The surface this binder covers is a stretch of exposed β-strand and neighbouring loops on interleukin-17 from Strongyloidea, with charged and greasy side chains close together. The 63-residue minibinder lays its first strand alongside a target strand and rests its second helix nearby.

Target sequence: MRFLNLLAILLLHWQQFLCSAKIHRQRHLHKPHRLCTEPPTLRDDLAAWMRESLEGIGGEVDEDWTPPSSEPAICSKSPRAEGDTTVMQRAMCPWESRVSFDETREPKMISEAVCLCRRSRGATGAFCLPIKREVPVLRRVSCDTETGHWRYERASLSITVGCHSVLPRTQRATSLSRHYRKHSDDAV

Starting binder: MDYDYKLEGPQKDLTDEERDEIQEKIKAEYKDELSELELAVFEELRKRYPLHIIIPVKKDDYQ

Folding the sequences together gives this model.
Amino acid sequence: MRFLNLLAILLLHWQQFLCSAKIHRQRHLHKPHRLCTEPPTLRDDLAAWMRESLEGIGGEVDEDWTPPSSEPAICSKSPRAEGDTTVMQRAMCPWESRVSFDETREPKMISEAVCLCRRSRGATGAFCLPIKREVPVLRRVSCDTETGHWRYERASLSITVGCHSVLPRTQRATSLSRHYRKHSDDAV
Amino acid sequence: MDYDYKLEGPQKDLTDEERDEIQEKIKAEYKDELSELELAVFEELRKRYPLHIIIPVKKDDYQ
């Protein structure tokens, strides 16, 4: 038993040395094509871009947003304002936080709000729309072969920061004249 | 990437052990659905949001 354990240890050390030498030699021979790393200035570059872009930025309502095909159960429940209710339990237009990951973007992880309900809870005739804001990001565009670092360019990303209850726009009687489908029950 | 991550919470009424148990069940449920990168992001989010429950959600609704 003891001789087999010593042999196994020696063989493992020998295999580790051989694997290390072979891996190193193969990396040298095959020369990696585009092995890029993050530039050391990446965080500072984003911070600079953020400082330059943040003056006067506010949220805008996205009127073109299409709600998801199914709604969670919270949407059919009346909002509650009793003692220990959470903000979302009281919200007319509840939302959830989601994080996305994009390796080619800095920051790689971004948190957004997602509107849960099409119609405002507890309010007649209102519906829910996302509030969007443009945020500064850096986008990966190429590998700089001289430095071995990814090159980033300044960009913006539209993110949802909340969900807002809005009344529909009132159209004059014109919308009624454009839609004669009250007779369609018999036509199909 | 086929997944985003829902942040549920903070779940302050749960203990650390209870949150960890829930997270291990979720991880086991999605183990065959998540790529190595997606699983690494899931684990990083568990570190960043220790009081939340991290739930993978499919991007088929595209955000």
């Amino acid at each position: 038993m003891r001789f087999l354990n010593l042999l196994a240890i020696l063989l493992l050390h020998w295999q580790q040395f051989l694997c290390s030498a072979k891996i190193h030699r193969q990396r040298h021979l095959h020369k990696p094509h585009r092995l890029c790393t993050e530039p050391p200035t990446l965080r500072d570059d984003l911070a600079a871009w953020m400082r330059e872009s943040l003056e006067g930025i506010g949220g805008e309502v996205d009127e073109d947003w299409t709600p998801p095909s199914s709604e969670p159960a919270i949407c059919s429940k009346s909002p509650r304002a009793e003692g220990d209710t959470t903000v979302m339990q009281r919200a007319m237009c509840p939302w959830e936080s989601r994080v996305s990951f994009d390796e080619t973007r800095e920051p790689k992880m971004i948190s957004e709000a997602v509107c849960l309900c099409r119609r405002s809870r507890g309010a007649t005739g209102a519906f829910c729309l996302p509030i969007k804001r443009e945020v500064p990001v850096l986008r990966r565009v190429s590998c700089d072969t001289e430095t071995g670092h990814w090159r980033y360019e300044r960009a913006s990303l539209s993110i949802t920061v909340g969900c807002h209850s809005v009344l529909p726009r009132t159209q004059r009687a014109t919308s009624l004249s454009r839609h004669y489908r009250k007779h369609s029950d018999d036509a199909v | 990437m086929d997944y985003d991550y829902k942040l549920e919470g903070p779940q302050k009424d749960l203990t650390d052990e209870e949150r960890d148990e829930i997270q291990e069940k979720i991880k086991a449920e999605y183990k065959d659905e998540l790529s190595e990168l997606e699983l690494a992001v899931f684990e990083e989010l568990r570190k960043r949001y220790p009081l939340h429950i991290i739930i993978p959600v499919k991007k088929d609704d595209y955000q």

All structures and outcomes here are computed, coming from a model's assessment of the interface rather than from experiment. Each design mutates the template, meaning the best binder so far, and is compared with it.

Problem: What happens when the binder's lysine 6 goes to alanine and leucine 37 to methionine?

Solution: The pair is predicted to destabilize the complex. In the template, Lys6 on the first strand forms a salt bridge with target Glu96, and Leu37 on the second helix touches target Phe101. Alanine cannot make that bridge, but the model places this variant too uncertainly to separate the two effects.

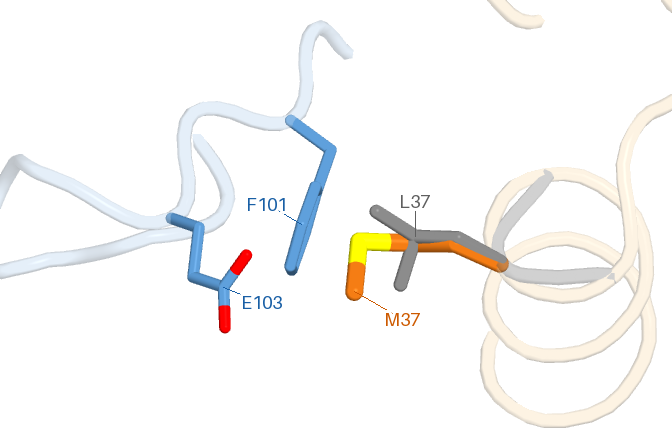
Leucine 37 to methionine, overlaid on the template's pose near Phe101 and Glu103, with the old side chain gray, the new one orange and target residues blue. Each close-up shows one of several predicted models, with close polar atoms joined by dashes; some don't hold up in repeat predictions, and the text doesn't count them.

Problem: What about aspartate 4 to glutamine with lysine 6 to valine?

Solution: This design is far less likely to bind, by the model, and has no reliable placement. Asp4 lies against target Ser100 in the template. Valine suits a strand but cannot pair with the charge of Glu96, which may account for part of the loss.

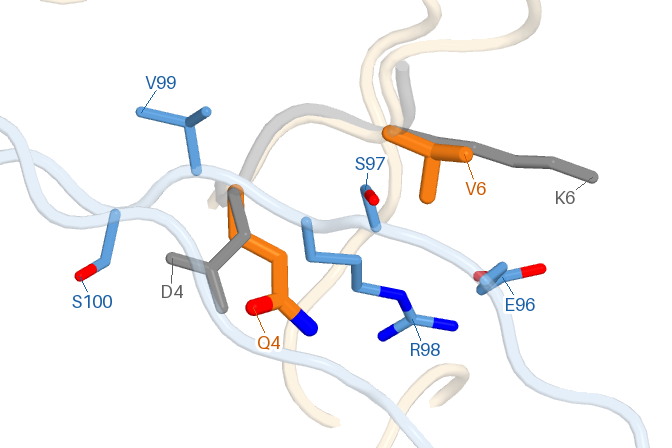
Aspartate 4 to glutamine and lysine 6 to valine, overlaid on the template's pose beside target Glu96 through Ser100.

Problem: How does the binder fare with leucine 7 to histidine and leucine 45 to glutamate?

Solution: Strong destabilization is predicted. Leu7 makes a backbone hydrogen bond with target Ser97 and leans on Ser97 and Val99, while Leu45 reaches Val99 from the helix. No dependable pose emerges, plausibly because polar groups make poor cover for a greasy valine.

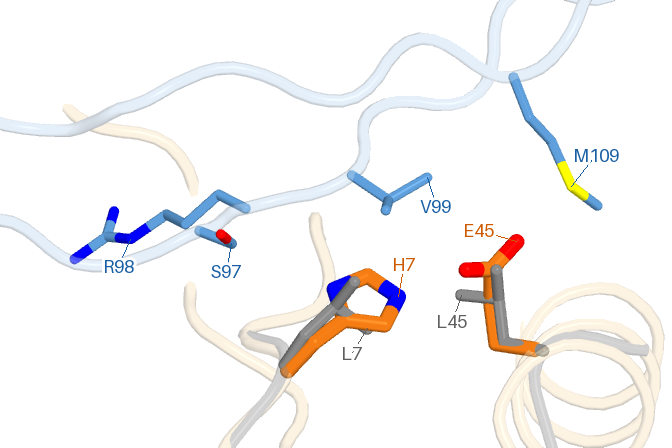
Leucine 7 to histidine and leucine 45 to glutamate, overlaid on the template's pose near Ser97, Val99 and Met109.

Problem: What follows from glutamate 8 to lysine and valine 41 to histidine?

Solution: These mutations are predicted to stabilize the complex, and the design becomes the template. Like the valine, His41 touches target Phe101, but its ring also hydrogen bonds to target Glu103. The binder shifts, bringing Tyr5 and Leu45 onto Phe101 as Leu37 leaves it. Position 8, on the first strand, has no steady partner before or after, so histidine is the more visible explanation, though it is not tested alone.

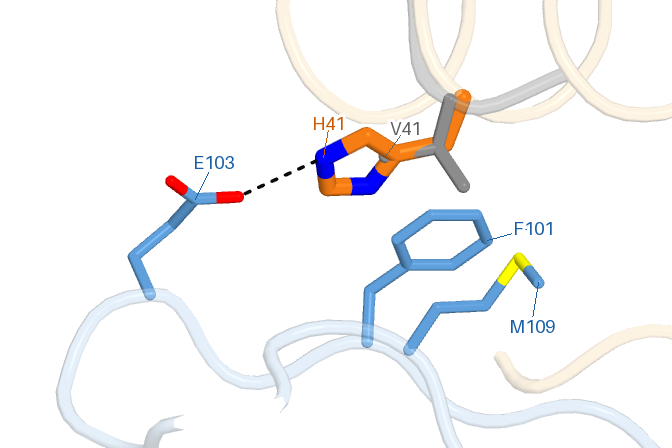
Valine 41 to histidine, with target Phe101, Glu103 and Met109.

Problem: What if histidine 41 goes to phenylalanine and tyrosine 49 to phenylalanine?

Solution: By the model, binding becomes much less likely, and the binder's position is unresolved. Phenylalanine keeps a ring at 41 but has no way to hydrogen bond with Glu103. Tyr49, in a loop, has no steady target contact in the template, though losing its hydroxyl could still matter.

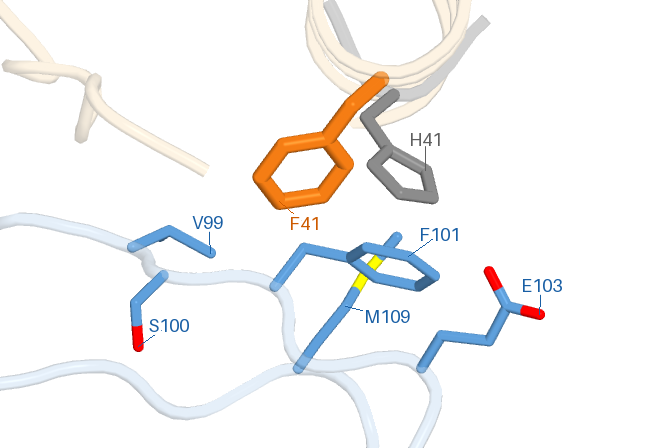
Histidine 41 to phenylalanine, with target Val99, Phe101, Glu103 and Met109.

Problem: What is the effect of tyrosine 5 to phenylalanine with leucine 37 to aspartate?

Solution: The complex is predicted to be heavily destabilized, with no trustworthy pose. Tyr5 bonds through its backbone to target Val99 and rests against Phe101, and phenylalanine could in principle do both. Leu37 now lies against Glu103, so an aspartate there may repel the target's acid.

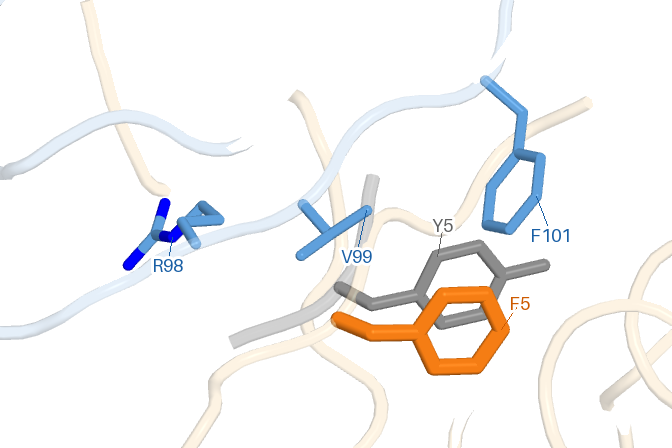
Tyrosine 5 to phenylalanine, with target Arg98, Val99 and Phe101.

Problem: How about tyrosine 5 to asparagine and lysine 6 to phenylalanine?

Solution: The model finds this binder far less likely to bind and cannot settle where it sits. Asparagine gives up the ring that meets Phe101 and is less at home in a strand. Phenylalanine, meanwhile, offers the neighbouring Glu96 no polar partner.

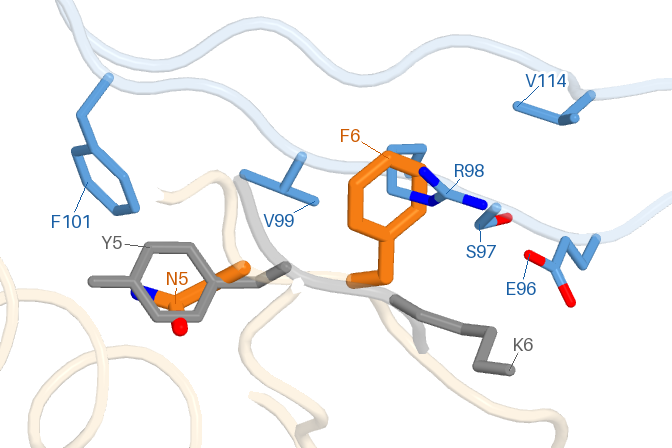
Tyrosine 5 to asparagine and lysine 6 to phenylalanine, overlaid on the template's pose near Glu96, Val99 and Phe101.

Problem: Where do lysine 8 to leucine and histidine 41 to valine lead?

Solution: They lead to a large predicted destabilization and an uncertain pose. Returning to valine removes the group that bonds to Glu103. Lys8 has no steady partner in the template, so the contacts leave leucine's share of the loss unexplained.

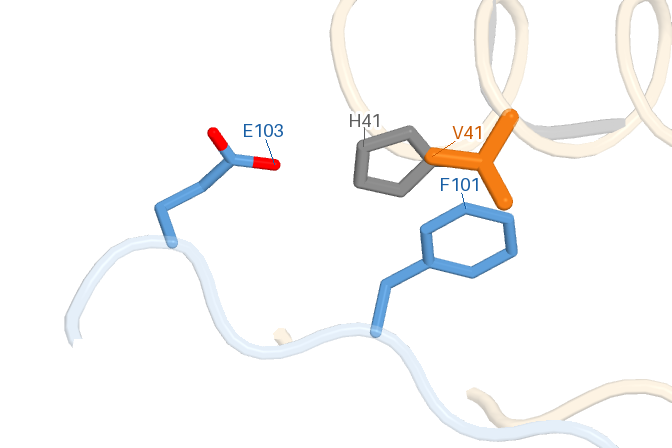
Histidine 41 to valine, overlaid on the template's pose beside Phe101 and Glu103.

Problem: What comes of tyrosine 5 to tryptophan and lysine 6 to glutamate?

Solution: Binding is much less likely, according to the model, which offers no firm arrangement. Tryptophan may be too bulky for the tyrosine's place against Phe101. Glutamate also puts a negative charge where Lys6 touches the equally negative Glu96, and either problem could be enough.

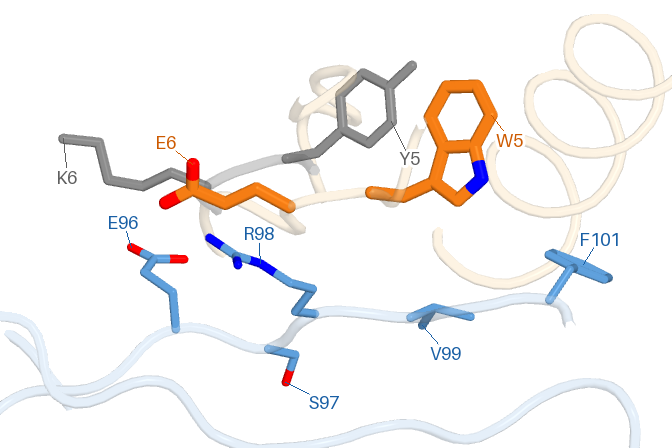
Tyrosine 5 to tryptophan and lysine 6 to glutamate, with target Glu96, Val99 and Phe101.

Problem: What do leucine 7 to proline and tyrosine 62 to phenylalanine do?

Solution: Together they are predicted to destabilize the complex severely, leaving its geometry in doubt. Proline lacks a backbone NH and distorts strands, so it probably disrupts the pairing with Ser97. Tyr62, in the binder's terminal loop, lies against target Arg98, and losing its hydroxyl looks the milder change.

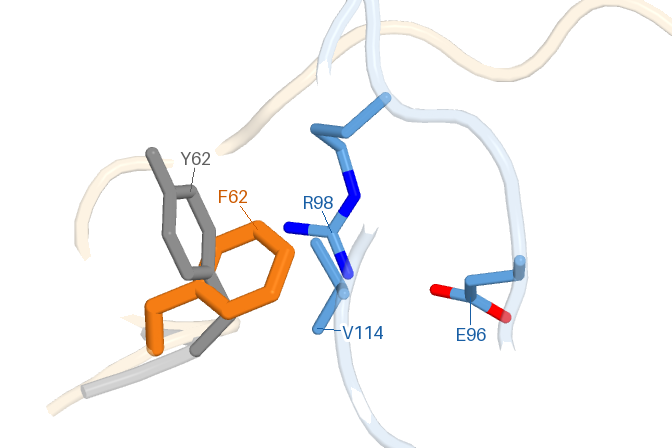
Tyrosine 62 to phenylalanine, overlaid on the template's pose near Glu96, Arg98 and Val114.

Problem: What happens with lysine 6 to threonine and tyrosine 62 to histidine?

Solution: This design is more likely to bind, by the model, and takes over as the template. Thr6 still touches Glu96, and Lys8 now forms a salt bridge with that acid, while His62 lets go of Arg98. Threonine favors strands, and its short, polar side chain may leave room for Lys8, although the gain belongs to both mutations together.

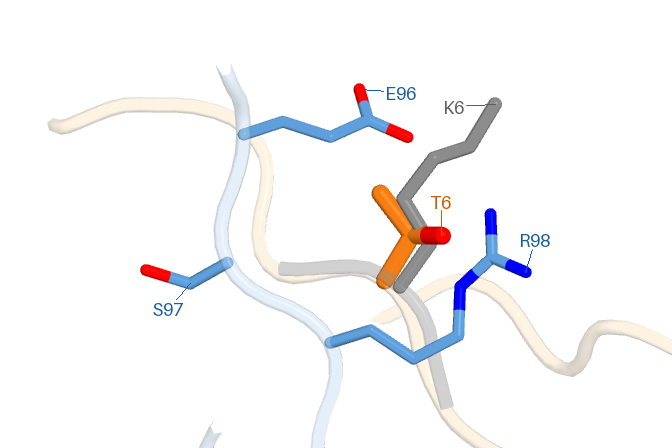
Lysine 6 to threonine, with target Glu96, Ser97 and Arg98.

Problem: What about lysine 8 to arginine with lysine 59 to asparagine?

Solution: Predicted stability is essentially unchanged, so the template stays. Arg8 keeps the salt bridge with Glu96, suggesting that either positive side chain can serve. In the loop, Lys59 only grazes Phe101, and Asn59 has no lasting contact.

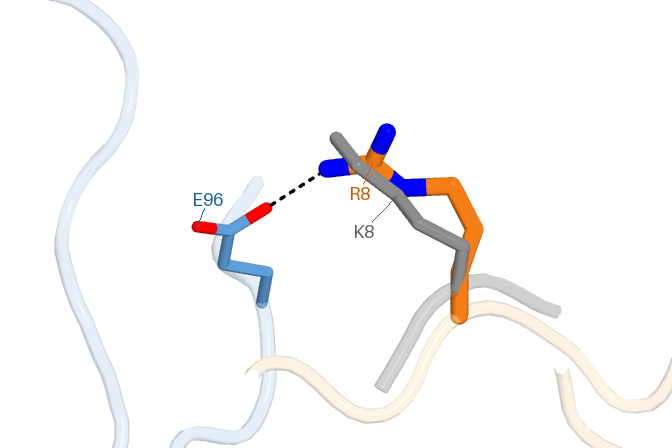
Lysine 8 to arginine, with target Glu96.

Problem: How does the complex respond to tyrosine 5 to phenylalanine and histidine 41 to glutamate?

Solution: The model predicts sharp destabilization and gives no credible placement. Glutamate replaces the hydrogen-bond partner of Glu103 with a like charge, so repulsion is a reasonable guess. Phe5 again arrives alongside a new acid, which leaves the value of the tyrosine's hydroxyl unknown.

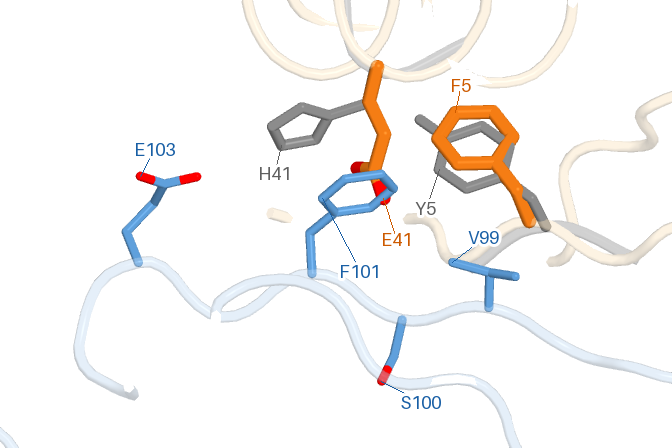
Tyrosine 5 to phenylalanine and histidine 41 to glutamate, overlaid on the template's pose near Val99, Phe101 and Glu103.

Problem: What results from leucine 45 to alanine and arginine 48 to lysine?

Solution: Stabilization is predicted, making this the new template. Ala45 gives up Val99 but still touches Phe101, and Lys48 lies against target Met109 as the arginine did. The binder's Glu44 now meets Phe101 and Met109 and forms a salt bridge with target Lys108. The smaller side chains may let the helix settle more snugly.

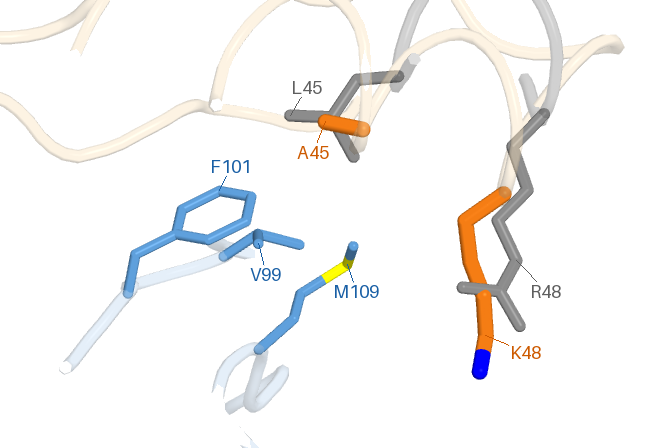
Leucine 45 to alanine and arginine 48 to lysine, with target Val99, Phe101 and Met109.

Problem: What if threonine 6 goes to serine and leucine 7 to proline?

Solution: The variant is far less likely to bind in the model, and its pose is undetermined. Thr6 hydrogen bonds to Glu96 in this template, which serine could also do. Suspicion falls again on proline, which threatens both the backbone bond to Ser97 and the side-chain contact with Val99.

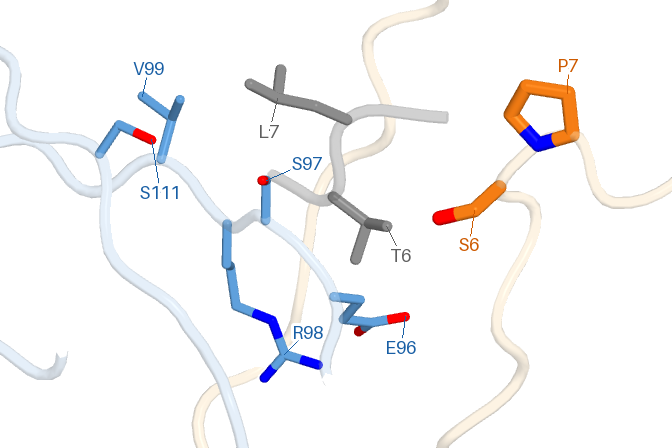
Threonine 6 to serine and leucine 7 to proline, overlaid on the template's pose near Glu96, Ser97 and Val99.

Problem: What is the result of histidine 41 to alanine with lysine 48 to tyrosine?

Solution: A large destabilization of the complex is predicted. Ala41 still touches Phe101 and Tyr48 still meets Met109, but the hydrogen bond to Glu103 is gone. Tyr5 and Glu44 also lose Phe101, and Glu44 loses its bridge to Lys108. The missing histidine, the bulkier tyrosine or both may unseat the helix.

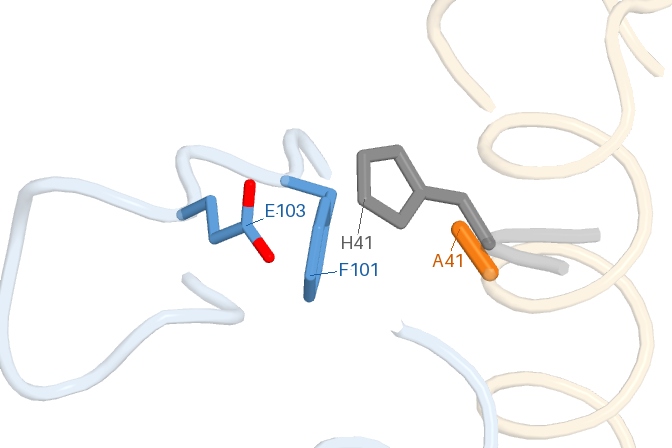
Histidine 41 to alanine, with target Phe101 and Glu103.

The best design overall is the template containing Ala45 and Lys48, which also carries Thr6, Lys8, His41 and His62 forward. By the model, it is far more likely to bind than the starting binder, and its interface is predicted with confidence.

Final binder: MDYDYTLKGPQKDLTDEERDEIQEKIKAEYKDELSELELAHFEEARKKYPLHIIIPVKKDDHQ

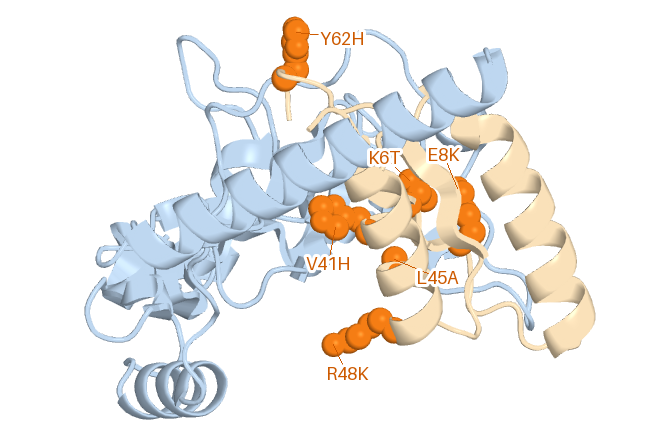
The whole final complex, with the target pale blue, the binder pale orange and side chains that differ from the start as orange spheres.

Against this target, the predictions favor a regular binder strand whose positions 5 and 7 pair by backbone with target Val99 and Ser97. Tyrosine at 5 covers Phe101, and leucine at 7 covers Val99. Target Glu96 is well served by threonine at 6 and a positive side chain, lysine or arginine, at 8.

On the helix, they favor histidine at 41, which both touches Phe101 and bonds to Glu103; every design that replaces it is predicted to fare much worse. Glutamate at 44 pairs with target Lys108, accompanied by a small alanine at 45 and a lysine at 48 against Met109.

Since mutations always come in pairs, the warnings are inferences. The predictions argue against proline in the pairing strand, polar residues over Val99, and acids facing Glu96 or Glu103.